Designing a minibinder against a PPOX class probable F420-dependent enzyme

The target was a PPOX class probable F420-dependent enzyme from Actinomycetes.

Target sequence: MTEYGPGQGPGPKPIGEDDLSRLLGEQQFGVLATTRKSGHPHVSTVIYTWDPDERVVRISTTADRAKVKQLRRDPRAALHASGAGHLSFAVAEGAAELSGVSEEPGDATGRELLAMTPGFDDPADERAFLEQMVKDRRLVIRLRVARLYGTVLAD

Starting minibinder sequence: MTLEEIFLKVVRKLIKRKGPDSNISYPDRYEEFKKLHEENPDLDEDLVYGLYLFYYHDYLKEEKKKQ

Here is the predicted structure of the unmutated complex.
Amino acid sequence: MTEYGPGQGPGPKPIGEDDLSRLLGEQQFGVLATTRKSGHPHVSTVIYTWDPDERVVRISTTADRAKVKQLRRDPRAALHASGAGHLSFAVAEGAAELSGVSEEPGDATGRELLAMTPGFDDPADERAFLEQMVKDRRLVIRLRVARLYGTVLAD
Amino acid sequence: MTLEEIFLKVVRKLIKRKGPDSNISYPDRYEEFKKLHEENPDLDEDLVYGLYLFYYHDYLKEEKKKQ
């Protein structure tokens, strides 16, 4: 049981993981940090999805992108997402895994890519999406989050 | 020109080409957003892809209300 003396209330509460996870889930844009071959940091703006139960950030990209080559060499990565007005933020830090490239429409990679979307009402559009994932040589970056940190300001 | 303004140009182009009541197929939408990246090489392709994928329907609905 925590008790407070006269004139003393609880101090600012530490940022809980639930608040940081909620912030990640509310945002759509973040900055992905990866490492160039030289060791110099590389940053890029990405759209991502957040799975709070598995603690995975997913990013759709193509096999020929620099971030993919960088992560194959050095899987360490972090995603930074800001709240409105830039006074709140969350960082998801961890190691990235790369899915295989989608090779057949509706394969495991294609289904993972589809699950990152709002979905399609028309089955023909869903099929066309899955076919395009193969044509584009698209894959999923899965950032396995080991550490979640940041600041969420109380309202 | 802001990213939103560029994105809206593509949405309006698609409505004009296909008509305000037509269902614009995924291949037609994807082709126009691929051209968007080619015309604006400073934009990150994965960002353009995500904007198209997540926000296209919201902007389409709003633009059709103006017709």
């Amino acid at each position: 049981m925590t008790e407070y003396g006269p004139g003393q209330g609880p101090g600012p509460k530490p940022i809980g993981e639930d608040d940081l996870s909620r912030l990640l889930g509310e945002q759509q844009f973040g900055v992905l940090a990866t490492t160039r071959k030289s060791g110099h940091p590389h940053v890029s703006t990405v759209i991502y999805t957040w799975d709070p139960d598995e603690r995975v950030v997913r990013i759709s990209t193509t096999a020929d992108r620099a971030k993919v080559k960088q992560l194959r060499r050095d899987p360490r990565a972090a995603l930074h997402a800001s709240g409105a007005g830039h006074l709140s933020f969350a960082v998801a830090e961890g190691a990235a895994e790369l899915s295989g490239v989608s090779e057949e429409p509706g394969d495991a990679t294609g289904r993972e890519l589809l699950a990152m979307t709002p979905g399609f009402d028309d089955p023909a559009d869903e099929r066309a999406f899955l076919e395009q994932m193969v044509k584009d040589r698209r894959l999923v970056i899965r950032l396995r989050v080991a550490r979640l940190y940041g600041t969420v300001l109380a309202d | 020109m802001t990213l939103e303004e560029i994105f809206l140009k593509v949405v309006r182009k698609l409505i004009k080409r296909k008509g305000p009541d037509s269902n614009i197929s995924y291949p037609d939408r994807y082709e126009e957003f691929k051209k968007l990246h080619e015309e604006n090489p400073d934009l990150d392709e994965d960002l353009v892809y995500g904007l198209y994928l997540f926000y296209y329907h919201d902007y389409l609905k709003e633009e059709k209300k103006k017709q």

Every structure and binding outcome described here was computed rather than measured.

Trial 1. The edit L51V shortened a leucine in the binder's third helix. The starting design, which served as the incumbent, could not be placed reliably on the target, so L51 had no assignable contacts. Computed binding stayed about the same, and the edit was not kept. The variant also lacked a dependable pose, so the result said little about what this position needed.

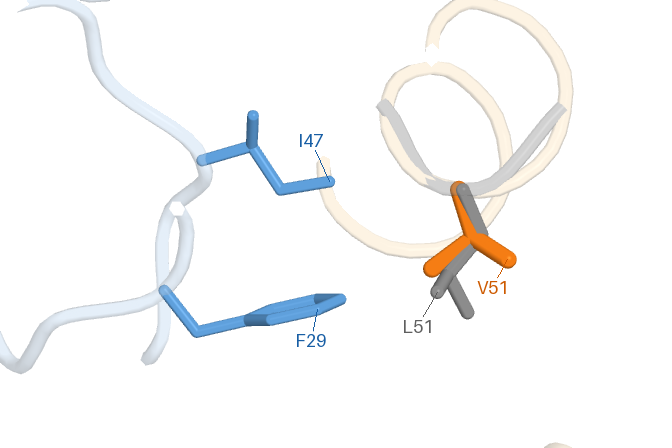
L51V is shown with target F29 and I47, with the old side chain in gray, the new one in orange and target residues in blue. Dashes in these pictures mark polar contacts in a single prediction; only those that persist from model to model count as bonds in the text.

Trial 2. P27V/L47R/F54V changed a proline in the binder's second helix and two hydrophobic residues in its third, none with known target partners. The variant was predicted to bind worse and was dropped. Its placement remained uncertain, so contacts could not explain the loss, and no single edit could be blamed.

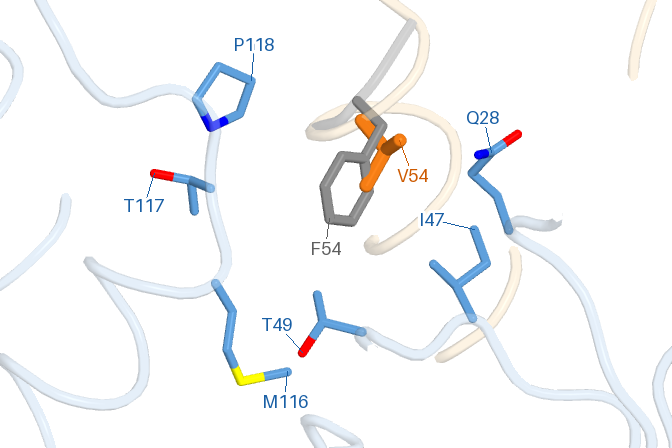
F54V is shown with target Q28, I47, T49, M116, T117 and P118.

Trial 3. S25Y put a large aromatic side chain in place of a small serine in a binder loop, whose position against the target was unresolved. Computed binding went down, and the starting design remained the incumbent. No trustworthy contacts emerged for the tyrosine, leaving the cause unclear.

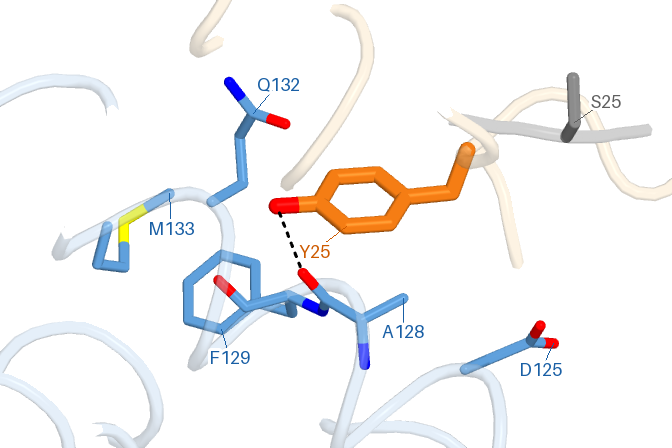
S25Y is shown with target D125, A128, F129, Q132 and M133, with the old binder laid onto the new pose.

Trial 4. Y49E exchanged a tyrosine in the binder's third helix, still without defined contacts, for a negatively charged glutamate. The edit was predicted to be neutral and was not carried forward. E49 lay against target R138 and formed a salt bridge with it. The charges were complementary, but that pairing was evidently not enough to improve the design.

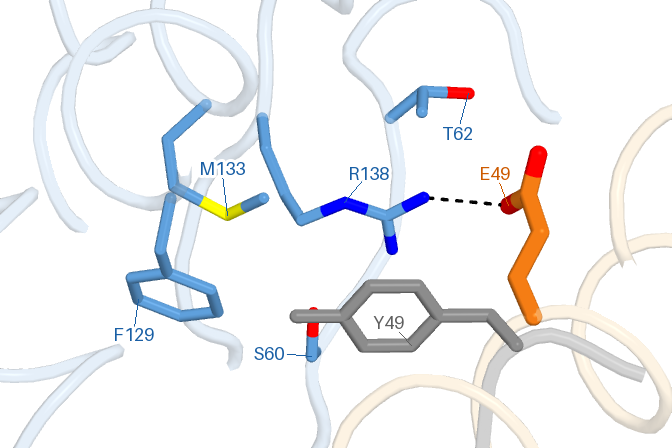
Y49E is shown with target S60, T62, F129, M133 and R138.

Trial 5. Y26F removed the hydroxyl from a tyrosine in the binder's second helix, for which no partners could be assigned. The modelled interface improved, and this design became the incumbent. F26 nestled among target F120, D125, A128, F129 and Q132, with a backbone hydrogen bond to D125. A plain aromatic ring probably suited this partly hydrophobic site better than one carrying a hydroxyl, which is costly to bury without a hydrogen-bonding partner.

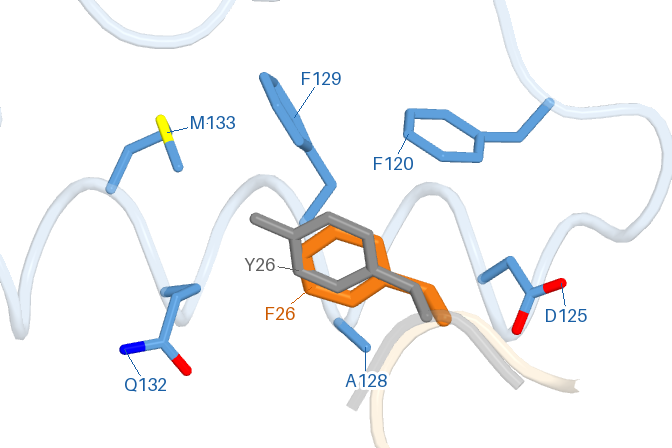
Y26F is shown with target F120, D125, A128, F129, Q132 and M133.

Trial 6. L53V trimmed a leucine in the binder's third helix that rested on target T117 and F129. Predicted binding was essentially unchanged, so the incumbent stood. V53 still touched T117 but no longer reached F129, suggesting that the full length of leucine was dispensable here.

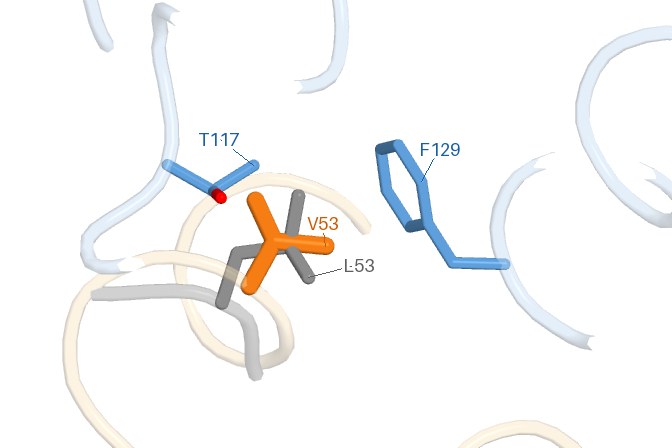
L53V is shown with target T117 and F129.

Trial 7. F54L replaced a binder phenylalanine that lay against target I47, T49 and M116. The modelled interface neither improved nor deteriorated appreciably, and the edit was set aside. L54 only grazed target Q28, I47 and P118. Because such light contact served about as well, the ring's packing probably brought little net benefit.

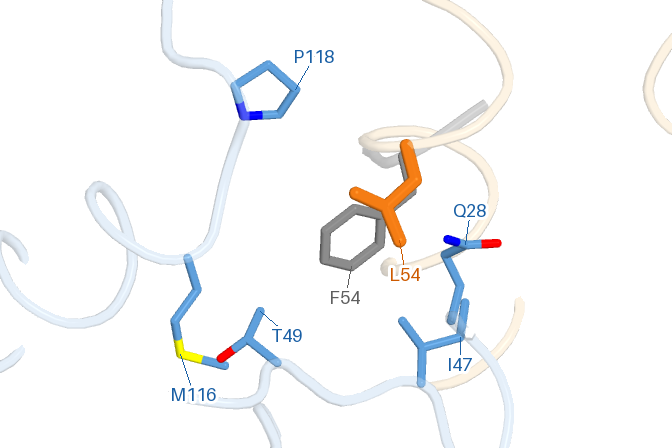
F54L is shown with target Q28, I47, T49, M116 and P118.

Trial 8. F26I substituted a branched aliphatic side chain for the binder ring seated among target F120, D125, A128, F129 and Q132. Computed binding went down sharply, and F26 stayed. With isoleucine, the binder could no longer be positioned reliably. Hydrophobicity alone therefore seemed insufficient, and the site probably favored the reach and flat shape of phenylalanine.

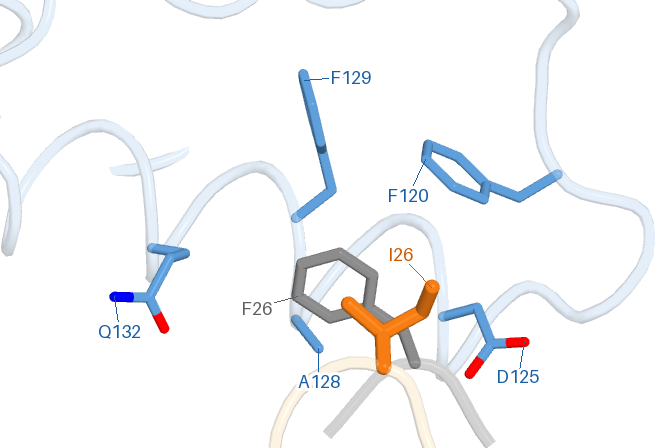
F26I is shown with target F120, D125, A128, F129 and Q132.

Trial 9. D44N/D46P/Y49H altered the start of the binder's third helix and the loop before it. Binder D44 had formed a salt bridge with target R65. Binder D46 had paired with target R65, K67 and R138, while touching and hydrogen-bonding to T61. Binder Y49 had leaned on target S60, M133 and R138. Together the edits were predicted to weaken binding greatly, and they were discarded. No dependable pose remained. Removing both negative charges from opposite a basic patch was a plausible cause, although the proline's backbone constraints or the histidine could also have contributed.

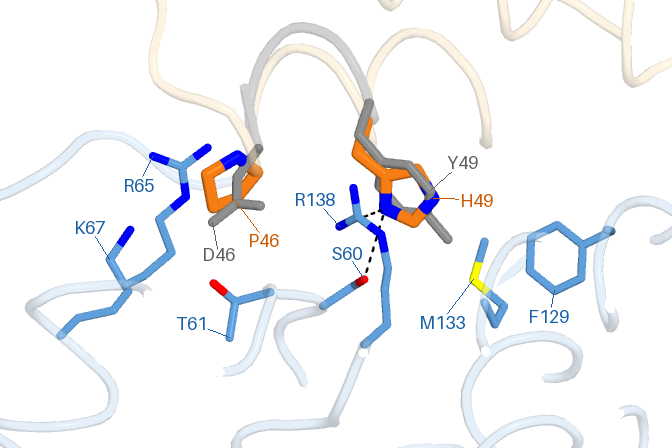
D46P and Y49H are shown with target S60, T61, R65, K67, F129, M133 and R138.

Trial 10. L47V shortened a binder leucine that covered target F29, T45, V46 and I47, all in strands. The variant was predicted to bind about as well as the incumbent and did not replace it. Binder V47 retained only the contacts with F29 and T45. A smaller hydrophobic group apparently covered enough of this surface.

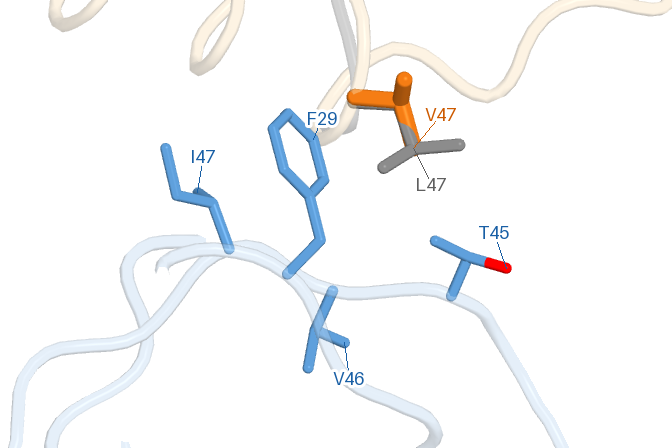
L47V is shown with target F29, T45, V46 and I47.

Trial 11. L47I moved the branch point of the same binder side chain, which lay over target F29, T45, V46 and I47. Computed binding held steady, and leucine was retained. The isoleucine reached all the same target residues. Taken with the valine result, this suggested that the surface accepted aliphatic side chains without demanding an exact shape.

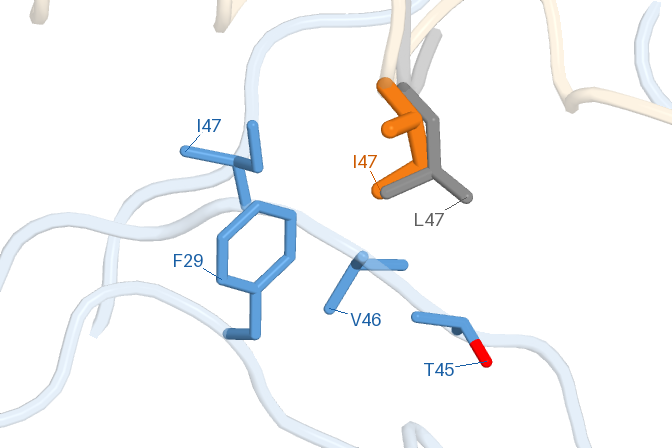
L47I is shown with target F29, T45, V46 and I47.

Trial 12. Y52F/L53V/Y56F removed two hydroxyls and shortened a leucine in the binder's third helix. Neither tyrosine had made persistent contact with the target, whereas L53 had touched target T117 and F129. The modelled interface improved greatly, and all three edits entered the incumbent. F52 and F56 likewise had no lasting target partners, and V53 kept those of the leucine. Elsewhere, binder D44 gained a salt bridge with target K67, and binder Y55 settled against target I47. Contacts at the edited positions did not explain the gain. Since L53V alone had been neutral, the phenylalanines may have adjusted the binder's internal packing, with or without help from the valine, but neither was tested separately.

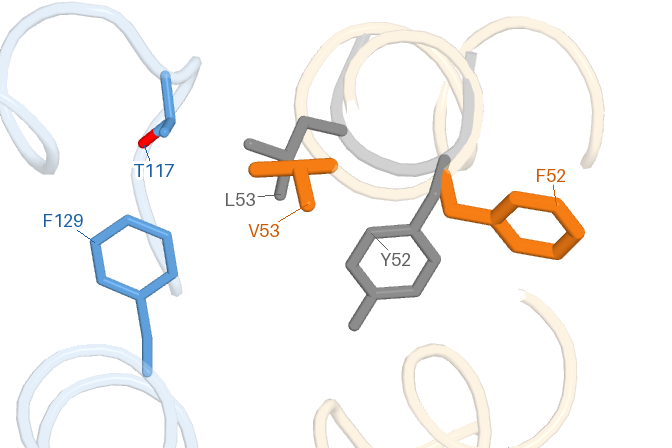
L53V and Y52F are shown with target T117 and F129.

Trial 13. Y49F took the hydroxyl off the binder tyrosine that touched target S60, M133 and R138. This edit was predicted to be neutral and was not adopted. F49 stayed against M133 and R138 but lost S60, implying that neither the hydroxyl nor the serine contact mattered much.

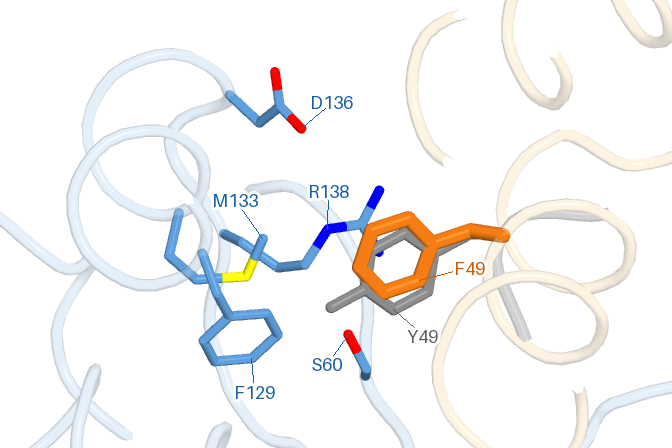
Y49F is shown with target S60, F129, M133, D136 and R138.

Trial 14. F54M put a flexible methionine in place of the binder ring, which in this incumbent contacted target I47, M116 and T117. Computed binding went up, and the edit was carried forward. M54 touched only target I47. Binder L47 gained contact with target V46, while binder D44 lost its salt bridge with target K67. Methionine may have let the helix sit more comfortably on the target's strands, fitting against I47 where leucine, in an earlier background, had only brushed it.

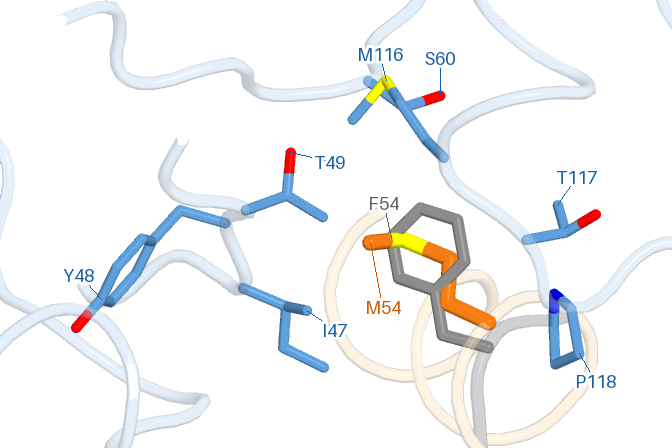
F54M is shown with target I47, Y48, T49, S60, M116, T117 and P118.

Trial 15. P27N/Y49F/H57L changed the binder's second and third helices. P27 had rested on target A128, Y49 had lain against target M133 and R138, and H57 had lacked a regular partner. The variant was predicted to bind far worse, and the incumbent stood. N27 only skimmed A128, F49 kept the tyrosine's contacts, and L57 reached target P118 and F120. Binder Y30 gained a hydrogen bond to target Q132 and binder V53 touched target T117, but binder Y55 left target I47, and binder E45 approached the similarly charged target D136. Because Y49F had been neutral earlier, the likelier causes were the loss of the rigid proline, a shift induced by L57, or both.

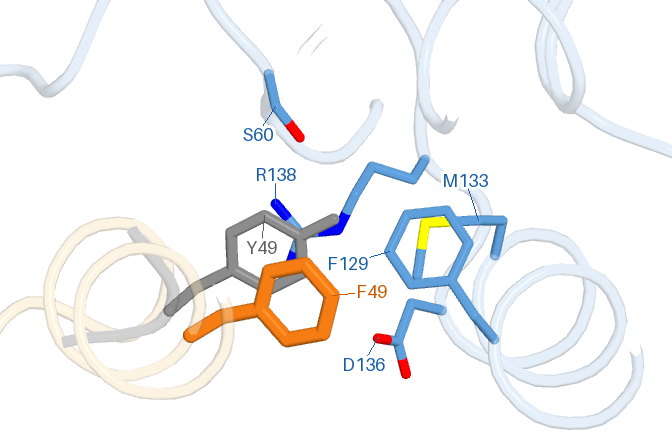
Y49F is shown with target S60, F129, M133, D136 and R138.

Trial 16. L51D introduced a negative charge where the binder's leucine had met target I47. The modelled interface deteriorated severely, and the edit was rejected. D51 lay against target F29 instead, and binder L47 lost target V46. Binder E45 gained a salt bridge with target R138 but came close to the acidic target D136, while binder V53 picked up target T117. Stripping water from a carboxylate against a hydrophobic surface was the likely penalty. The neutral result for nonpolar valine fitted this reading, although it came from a design with no settled pose.

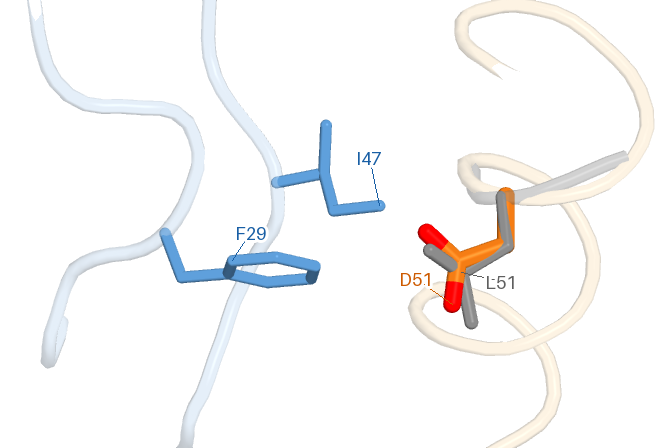
L51D is shown with target F29 and I47.

Trial 17. M54L/H57L/D58A edited the later part of the binder's third helix, where M54 had touched target I47 and neither H57 nor D58 had consistently engaged the target. The combination was predicted to be deleterious and was not kept. L54 contacted target M116 and T117 instead of I47, L57 touched target P118, and A58 found no lasting partner. Giving up methionine's fit may have contributed, but the edits were not separated. H57L appeared in two unfavorable combinations without being tested alone.

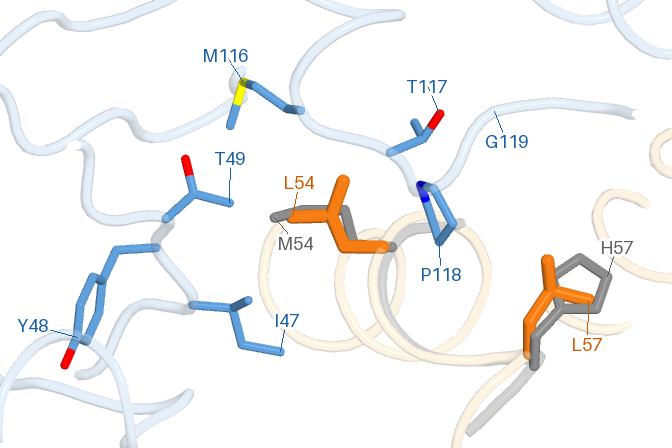
M54L and H57L are shown with target I47, Y48, T49, M116, T117, P118 and G119.

The best design overall was the incumbent from trial 14, carrying Y26F/Y52F/L53V/F54M/Y56F. It was predicted to bind far better than the starting design, and its interface was modelled with confidence.

Final minibinder sequence: MTLEEIFLKVVRKLIKRKGPDSNISFPDRYEEFKKLHEENPDLDEDLVYGLFVMYFHDYLKEEKKKQ

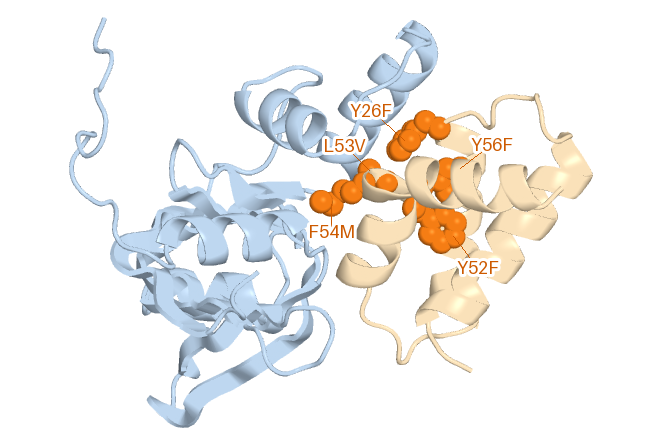
The whole final complex is shown with the target in pale blue, the binder in pale orange and the side chains that differ from the start as orange spheres.

For this target, the predictions favored a binder combining an aromatic anchor, an acidic cluster and a hydrophobic helix face. The anchor was binder F26, preferred over tyrosine and isoleucine in the site around target F120 and F129. Beside it, binder P27 touched target A128, and binder Y30 lay on target Q132 and hydrogen-bonded to D136. In the acidic cluster, binder D44 paired with target R65, and binder D46 with target R65, K67 and R138, although their individual contributions were never isolated.

On the helix face, the predictions accepted leucine, isoleucine or valine at binder position 47 and favored a nonpolar residue at 51 and methionine at 54. Binder Y55 added packing against target Q28 and I47 and a hydrogen bond to the backbone of target Y48. Tyrosine or phenylalanine served at binder position 49, and leucine or valine at 53. Phenylalanines at 52 and 56 were favored as a set with V53, despite making no sustained target contact themselves.

The predictions argued most clearly against isoleucine at binder position 26 and aspartate at 51. They also disfavored the combinations that removed the acidic pair, replaced P27 or placed leucine at 57, even when those combinations created new contacts.